The target is a helix-turn-helix transcriptional regulator from Streptomyces. The binding site consists mainly of a stretch of loop and helix near its N-terminus, together with a patch from later in the chain.

Target sequence: MRAMPRSNNDKFPLFYVTDGPWPQVVLAPTAPLSAHCGLLLARDLDRTMRSRELSLRGLAEMAQVAHSTVARVLNGEVLPDIGTLTRLEDALDLQLWPGPAAVRAAAAGGTANPGRL

The starting binder is a 69-residue minibinder: SEREEILELLEQFAENAAEEHSKGVDVSKVIRYLRRYLRDQLGSREGERLFAGFLEDYRRRAAERAAAQ

Folding the sequences together gives this model.
Amino acid sequence: MRAMPRSNNDKFPLFYVTDGPWPQVVLAPTAPLSAHCGLLLARDLDRTMRSRELSLRGLAEMAQVAHSTVARVLNGEVLPDIGTLTRLEDALDLQLWPGPAAVRAAAAGGTANPGRL
Amino acid sequence: SEREEILELLEQFAENAAEEHSKGVDVSKVIRYLRRYLRDQLGSREGERLFAGFLEDYRRRAAERAAAQ
Repeated sequence: MRAMPRSNNDKFPLFYVTDGPWPQVVLAPTAPLSAHCGLLLARDLDRTMRSRELSLRGLAEMAQVAHSTVARVLNGEVLPDIGTLTRLEDALDLQLWPGPAAVRAAAAGGTANPGRL
Repeated sequence: SEREEILELLEQFAENAAEEHSKGVDVSKVIRYLRRYLRDQLGSREGERLFAGFLEDYRRRAAERAAAQ
């Protein structure tokens, strides 16, 4: 028997952090899958920006999203809406949203491979 | 501005923490992390000042939810 959340209201990923410097953090046991997805998204986005030497402003311009929106996604302060996510993926030619399966896969390997989720 | 963005984040955090607390969720670890986060972002003095304001806001919201049942 699973318990339904009363609010059905997932908070932004940063809210669930209990330890570690963002984005190499530990999330609370109550963190929903969406918060884990947002954390993985922030990590992948940051990694991509570093490897391609993209500035925050450069990416925002390429994706046609507000500079502050990209910053908030990178810092876990918001879950991006579908439009924002789609624009980022199109601009970078990458799939960024990991989905629940990737979150579960990262969690299953976490104790054996601590650099993952 | 960056200050306005941080103040908005703190307001959201206070509302979220009060809501989770009203459901019986232990929010102490996420609040403790927020203190470190603010100190890292703003330095010790400014970080502690904003954290004190956050705690006052959080406690007020939690009391309001308790009174409303």

On the target, F12, L14, F15, Y16 and V17 offer a hydrophobic surface, with charged K11, D19, R72 and E77 around it. The binder meets this site with helices 1 and 2. Every structure and effect on binding described here is a computed prediction, not a measurement. Each variant is made from and compared with the template, meaning the best design so far.

## A17L/V25L/Y37M

Binder A17 (helix 1) and V25 (a loop) graze target F15 and T30 respectively, while Y37 (helix 2) rests on target L14 and hydrogen-bonds to E77. Basically, these changes push predicted binding sharply downward. No reliable complex emerges. Losing the tyrosine's ring and hydroxyl may be responsible, but the two leucines cannot be ruled out.

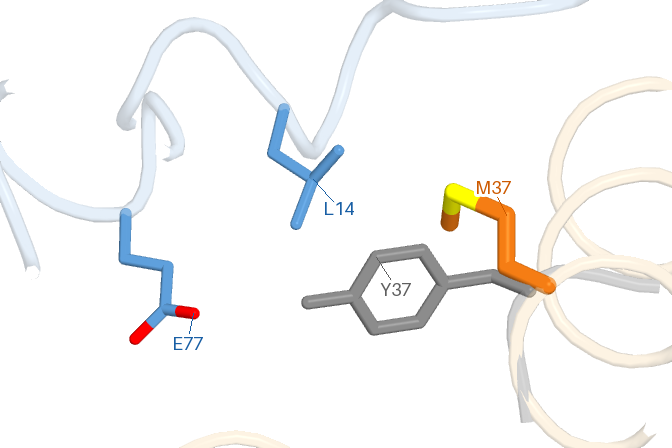
Y37M laid onto the template's pose, with the old side chain in gray, the new one in orange and target L14 and E77 in blue. Dashes in these pictures mark polar contacts in a single prediction; the discussion ignores those that don't recur across predictions.

## F13G

Binder F13, in helix 1, lies against target F12 and F15. The F13G variant is expected to bind far less tightly than the template, and its placement on the target is uncertain. Glycine probably leaves a hole among the aromatic rings and may also loosen the helix.

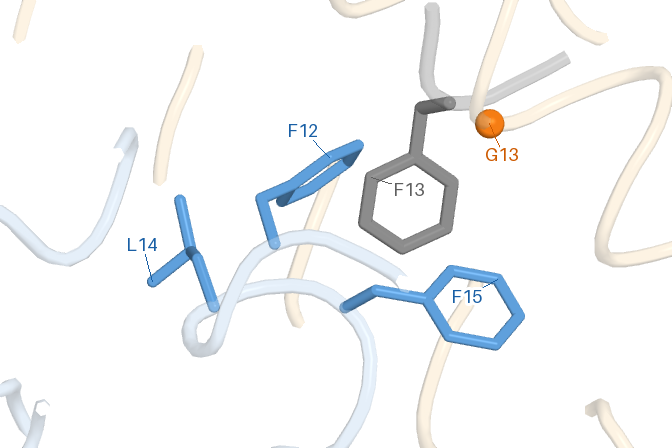
F13G beside target F12, L14 and F15.

## Y33S

From helix 2, binder Y33 covers target V17, T18 and D19 and hydrogen-bonds to the G20 backbone. If you make Y33S, predicted binding drops steeply. There is no dependable bound structure to inspect, but a small polar serine is likely a poor substitute for the ring in these surroundings.

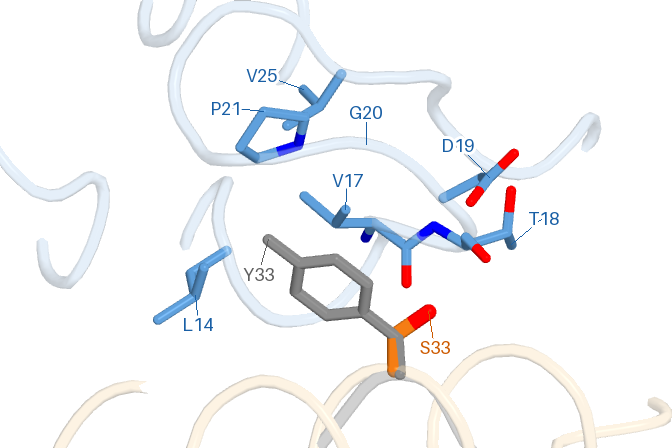
Y33S laid onto the template's pose, near target V17, T18, D19 and G20.

## L9R/V30F/R36V

Binder L9 (helix 1) touches target F12 and E77. In helix 2, V30 sits against target F15 and Y16, and R36 forms a salt bridge with target D19. Together, the changes push modelled binding far downward, leaving no convincing docked arrangement. A partly buried charge at position 9 or crowding at 30 could explain this, though neither is tested alone.

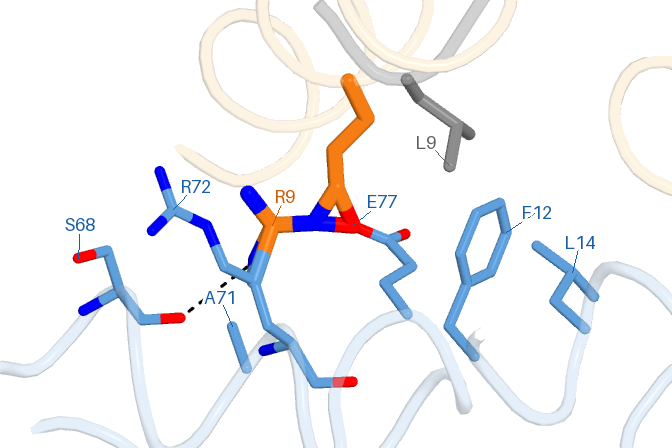
L9R among target F12, L14, R72 and E77.

## K23E

Binder K23, in helix 1, holds its positive charge close to that of target K11. The K23E variant is predicted to bind about as well as the template, which stays unchanged. The glutamate only brushes target S7 and makes no salt bridge with K11. The repulsion it removes is presumably minor.

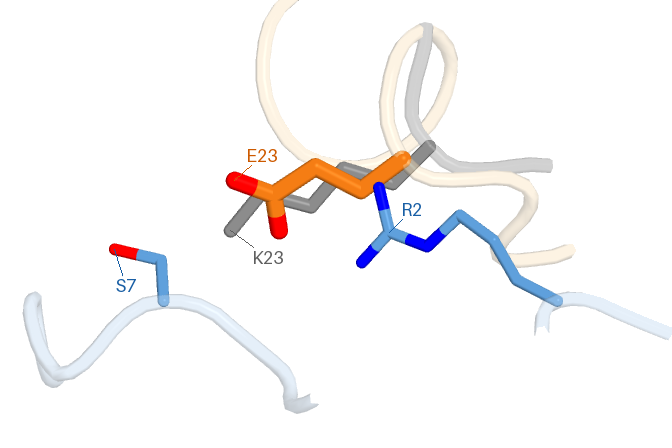
K23E with target R2 and S7.

## A17D/V30I/Y37Q

Binder A17 lies just within reach of target F15, V30 contacts target F15 and Y16, and Y37 engages target L14 and E77. If you make A17D/V30I/Y37Q, computed binding falls a long way. The binder can no longer be placed with confidence. A carboxylate beside a hydrophobic surface and the missing tyrosine ring are both plausible causes, but the changes cannot be separated.

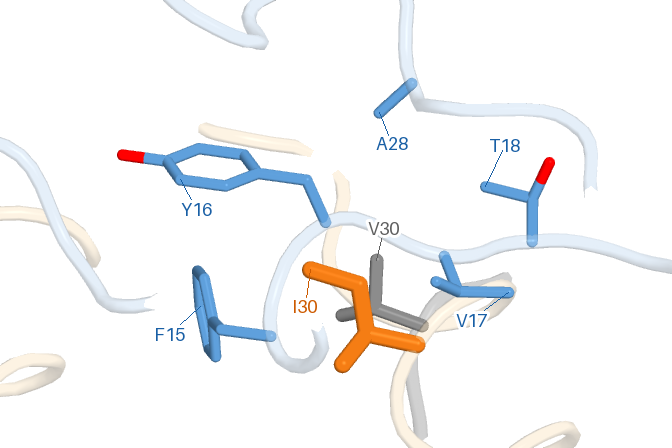
V30I laid onto the template's pose, near target F15, Y16, V17 and T18.

## E5R

Binder E5, early in helix 1, makes only glancing contact with target S68. Basically, E5R pushes predicted binding upward, and this variant becomes the template. The arginine lies along target R72 and E77 and forms a salt bridge with E77. The gain likely comes from replacing a negative charge with a positive one that can reach this carboxylate.

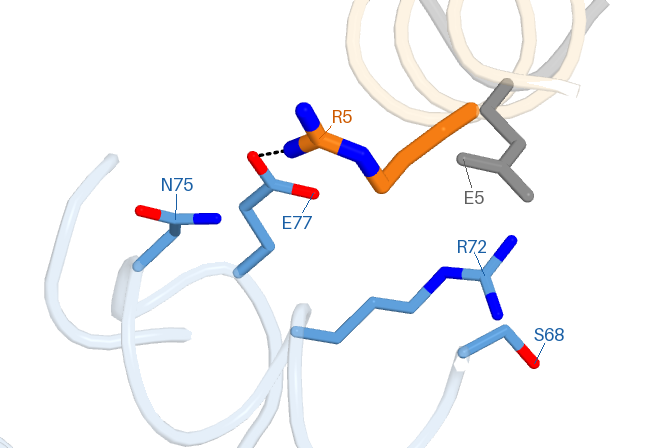
E5R with target S68, R72, N75 and E77.

## Y33F

This change removes the hydroxyl of binder Y33, the residue that spans target V17 to D19 and bonds to the G20 backbone. The Y33F variant is expected to bind less tightly than the template. Phenylalanine keeps the packing and adds target L14, but the hydrogen bond is gone. That suggests the hydroxyl is useful when a ring occupies this position.

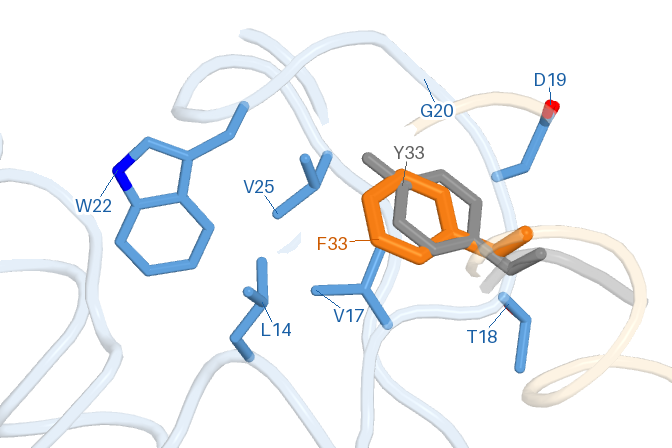
Y33F with target L14, V17, T18, D19 and G20.

## Q12F

Binder Q12, in helix 1, leans on target F12. If you make Q12F, predicted binding goes down sharply. The new ring still meets target F12. Elsewhere, binder F13 reaches target L14, binder N16 and Y33 gain hydrogen bonds to target K11 and the W22 backbone respectively, and binder K23 is no longer close to K11. These seemingly favorable contacts do not explain the loss.

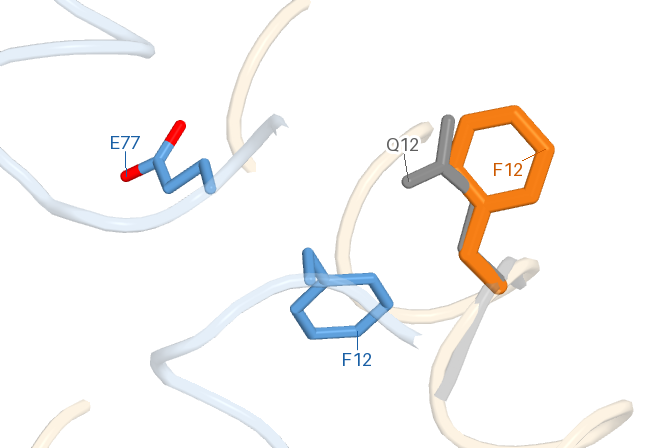
Binder Q12F next to target F12 and E77.

## Y37I

In the current template, binder Y37 rests against target L14. Y37I pushes modelled binding far downward, and no trustworthy complex is found. The shorter, beta-branched isoleucine probably cannot fill the ring's space. This fits the losses in the variants carrying methionine or glutamine here, and suggests that hydrophobicity alone is not enough.

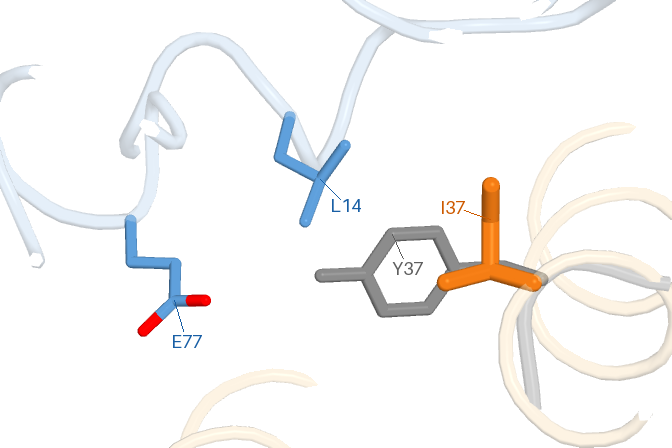
Y37I laid onto the template's pose, with target L14 and E77.

## Q12Y

Tyrosine replaces binder Q12, which contacts target F12. The Q12Y variant is predicted to bind much less tightly than the template. The tyrosine touches target K11 and F12 and hydrogen-bonds to the F12 backbone. Binder F13 and Y33 pick up target L14, N16 bonds to target K11, and K23 is no longer near that lysine. However, binder L9 and F13 both lose target F12. An aromatic ring at position 12 may disturb the local fit, although Q12F suffers without losing those contacts.

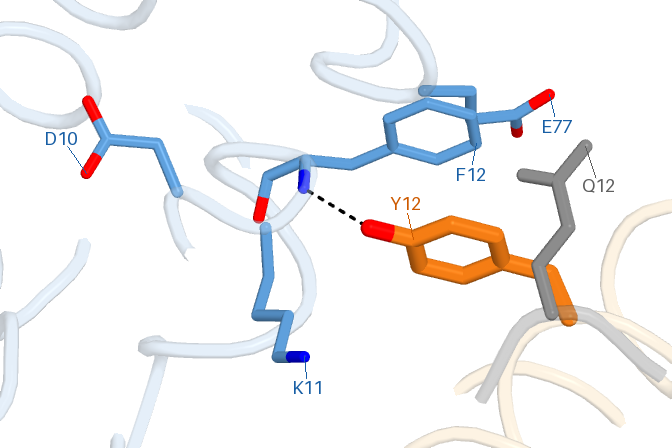
Q12Y with target D10, K11, F12 and E77.

## R36Y

Binder R36, in helix 2, pairs with the charge of target D19. If you make R36Y, predicted binding stays about where it is, and the template is kept. The tyrosine skims target G20 and P21. Binder R5 gains contact with target A71, while Y33 and Y37 gain hydrogen bonds to the target's W22 backbone and E77 respectively. Either the salt bridge is worth little or these additions offset its loss.

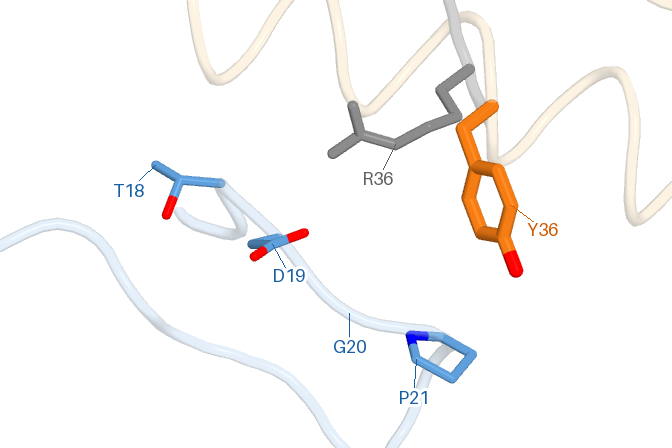
R36Y near target T18, D19, G20 and P21.

## Q12R

Here arginine takes the place of binder Q12, beside target F12. Basically, Q12R leaves computed binding level, and it is not carried forward. The arginine keeps the F12 contact and hydrogen-bonds to the target's E77 backbone, while binder R5 loses its packing against E77. The effects may cancel, and a flexible chain seems easier to accommodate here than a ring.

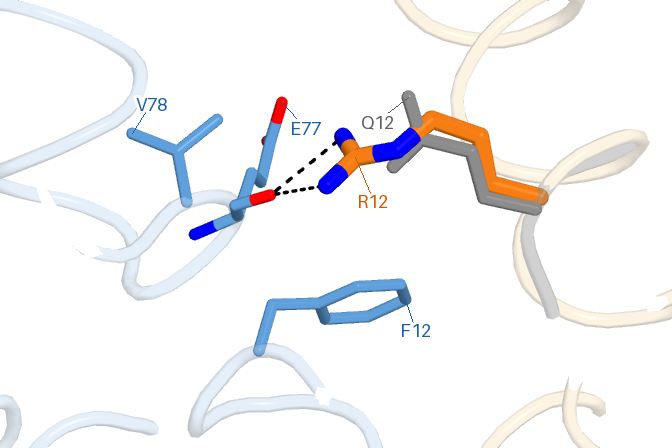
Q12R with target F12, E77 and V78.

## K29A/V30H/Y33A

All three positions lie in binder helix 2. K29 touches target T18, V30 meets target F15 and Y16, and Y33 covers target V17 to D19 while bonding to the G20 backbone. The K29A/V30H/Y33A variant is expected to bind more tightly than the template, and replaces it.

A29 and H30 keep their predecessors' partners, while A33 retains only V17 and T18. Binder R36 now contacts target G20, Y37 reaches target W22, and R5 adds target A71. Smaller, helix-favoring alanines may let helix 2 settle differently against the target. Since Y33S and Y33F each lower predicted binding, giving up the tyrosine may depend on alanine itself or on the accompanying changes. No single change can take the credit.

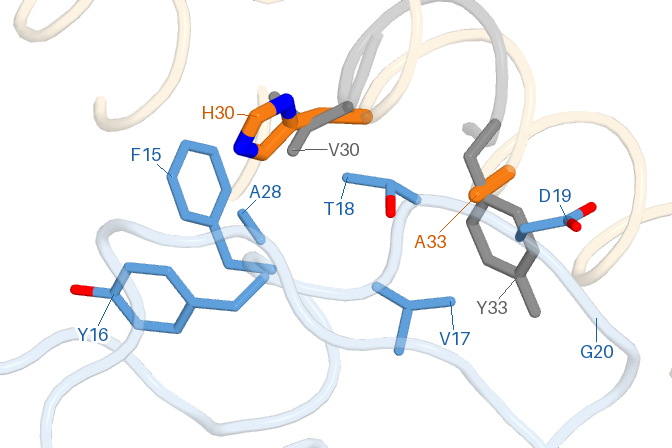
Y33A and V30H along target F15, Y16, V17, T18, D19 and G20.

## Q12S

Binder Q12 still lies against target F12 in the new template. If you make Q12S, modelled binding stays put, so glutamine is retained. Serine maintains the F12 contact. As with arginine, this suggests that the position accepts polar side chains of quite different lengths.

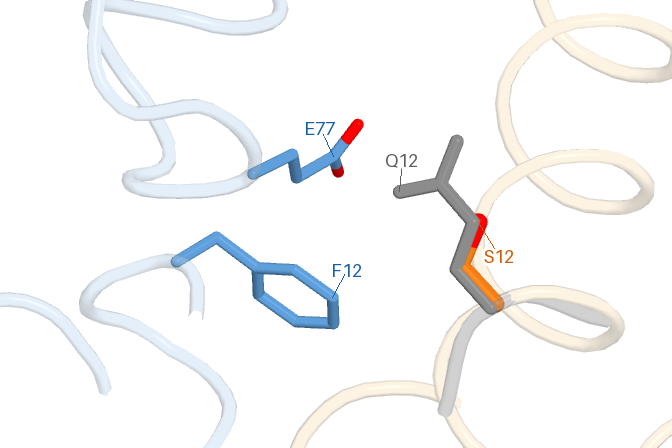
Q12S beside target F12 and E77.

## N16D

Binder N16, in helix 1, sits against target K11 and F15. N16D makes essentially no difference to predicted binding and is not adopted. Aspartate keeps both contacts and adds a salt bridge to K11. That lysine already has an acidic partner in binder E19, so another may barely repay the cost of shedding water.

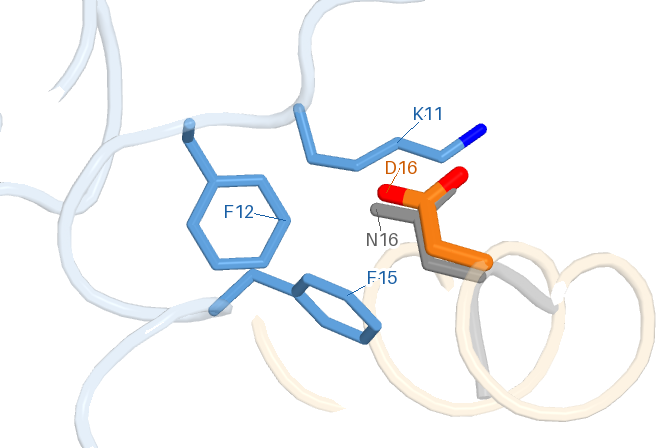
N16D with target K11, F12 and F15.

## F13K/K23H/Q41H

Binder F13 nestles against target F12 and F15, K23 is near target K11, and Q41 (helix 2) lightly touches target N75. The F13K/K23H/Q41H variant is predicted to bind far less tightly than the template. It yields no credible bound structure. Given the F13G result, putting a charged lysine among the aromatic rings is the likeliest cause, though the histidines may contribute.

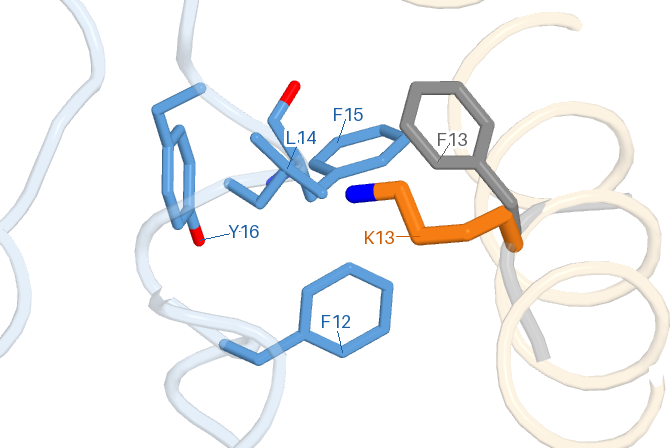
F13K laid onto the template's pose, with target F12, L14, F15 and Y16.

## H30Q

Binder H30 rests on target F15 and Y16. If you make H30Q, predicted binding holds roughly steady, and the template keeps histidine. Glutamine stays against Y16 and hydrogen-bonds to the F15 backbone, while binder E20 loses its packing against target K11. The new bond may compensate for lost packing, so a ring seems optional here.

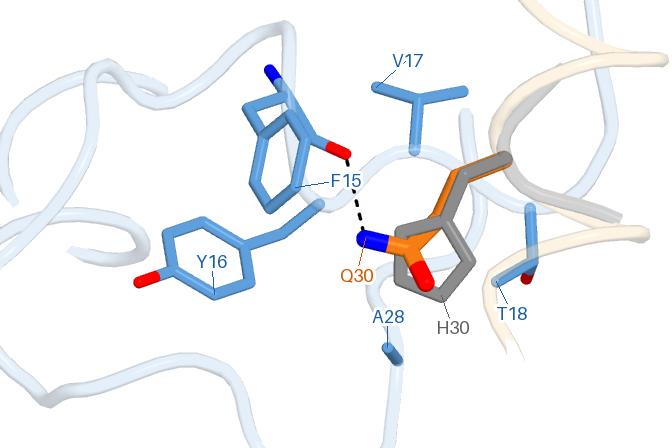
H30Q near target F15, Y16, V17, T18 and A28.

## The resulting design

The best design overall carries E5R/K29A/V30H/Y33A. It is predicted to bind far better than the starting binder, and its interface is modelled with confidence.

Final sequence: SERERILELLEQFAENAAEEHSKGVDVSAHIRALRRYLRDQLGSREGERLFAGFLEDYRRRAAERAAAQ

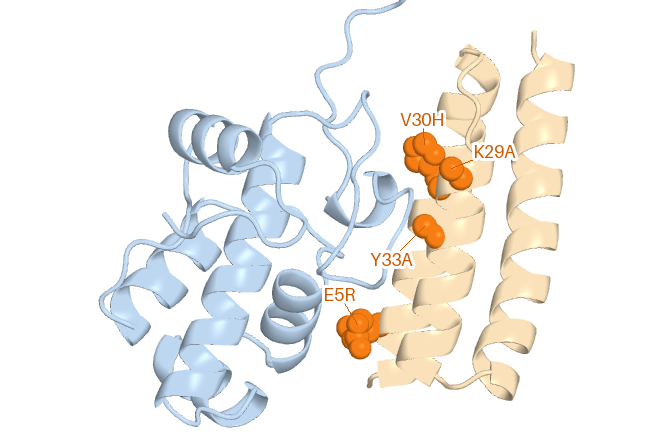
The whole final complex, with the target in pale blue, the binder in pale orange and side chains that differ from the start as orange spheres.

## What the target wants from a binder

The predictions favor an interface built around binder F13 and Y37. F13 supplies a ring against target F12 and F15, with hydrophobic L9 alongside. In the final design, Y37 lies on target L14 and W22 and hydrogen-bonds to N75 and E77, a role suited to an aromatic side chain with a polar tip.

Around this core, the clearest electrostatic gain is arginine at binder position 5, facing target E77. Binder E8 also pairs with target R72, and E19 and E20 with target K11, but extra negative charge at 16 or 23 brings no predicted benefit. On helix 2, the favored arrangement is alanine at 29 and 33 together with histidine or glutamine at 30, best treated as a set. Position 36 accepts tyrosine as well as arginine in the background tested, and position 12 accepts glutamine, serine or arginine.

The predictions argue against phenylalanine or tyrosine at binder position 12, against removing the rings at 13 or 37, and against changing Y33 alone to serine or phenylalanine.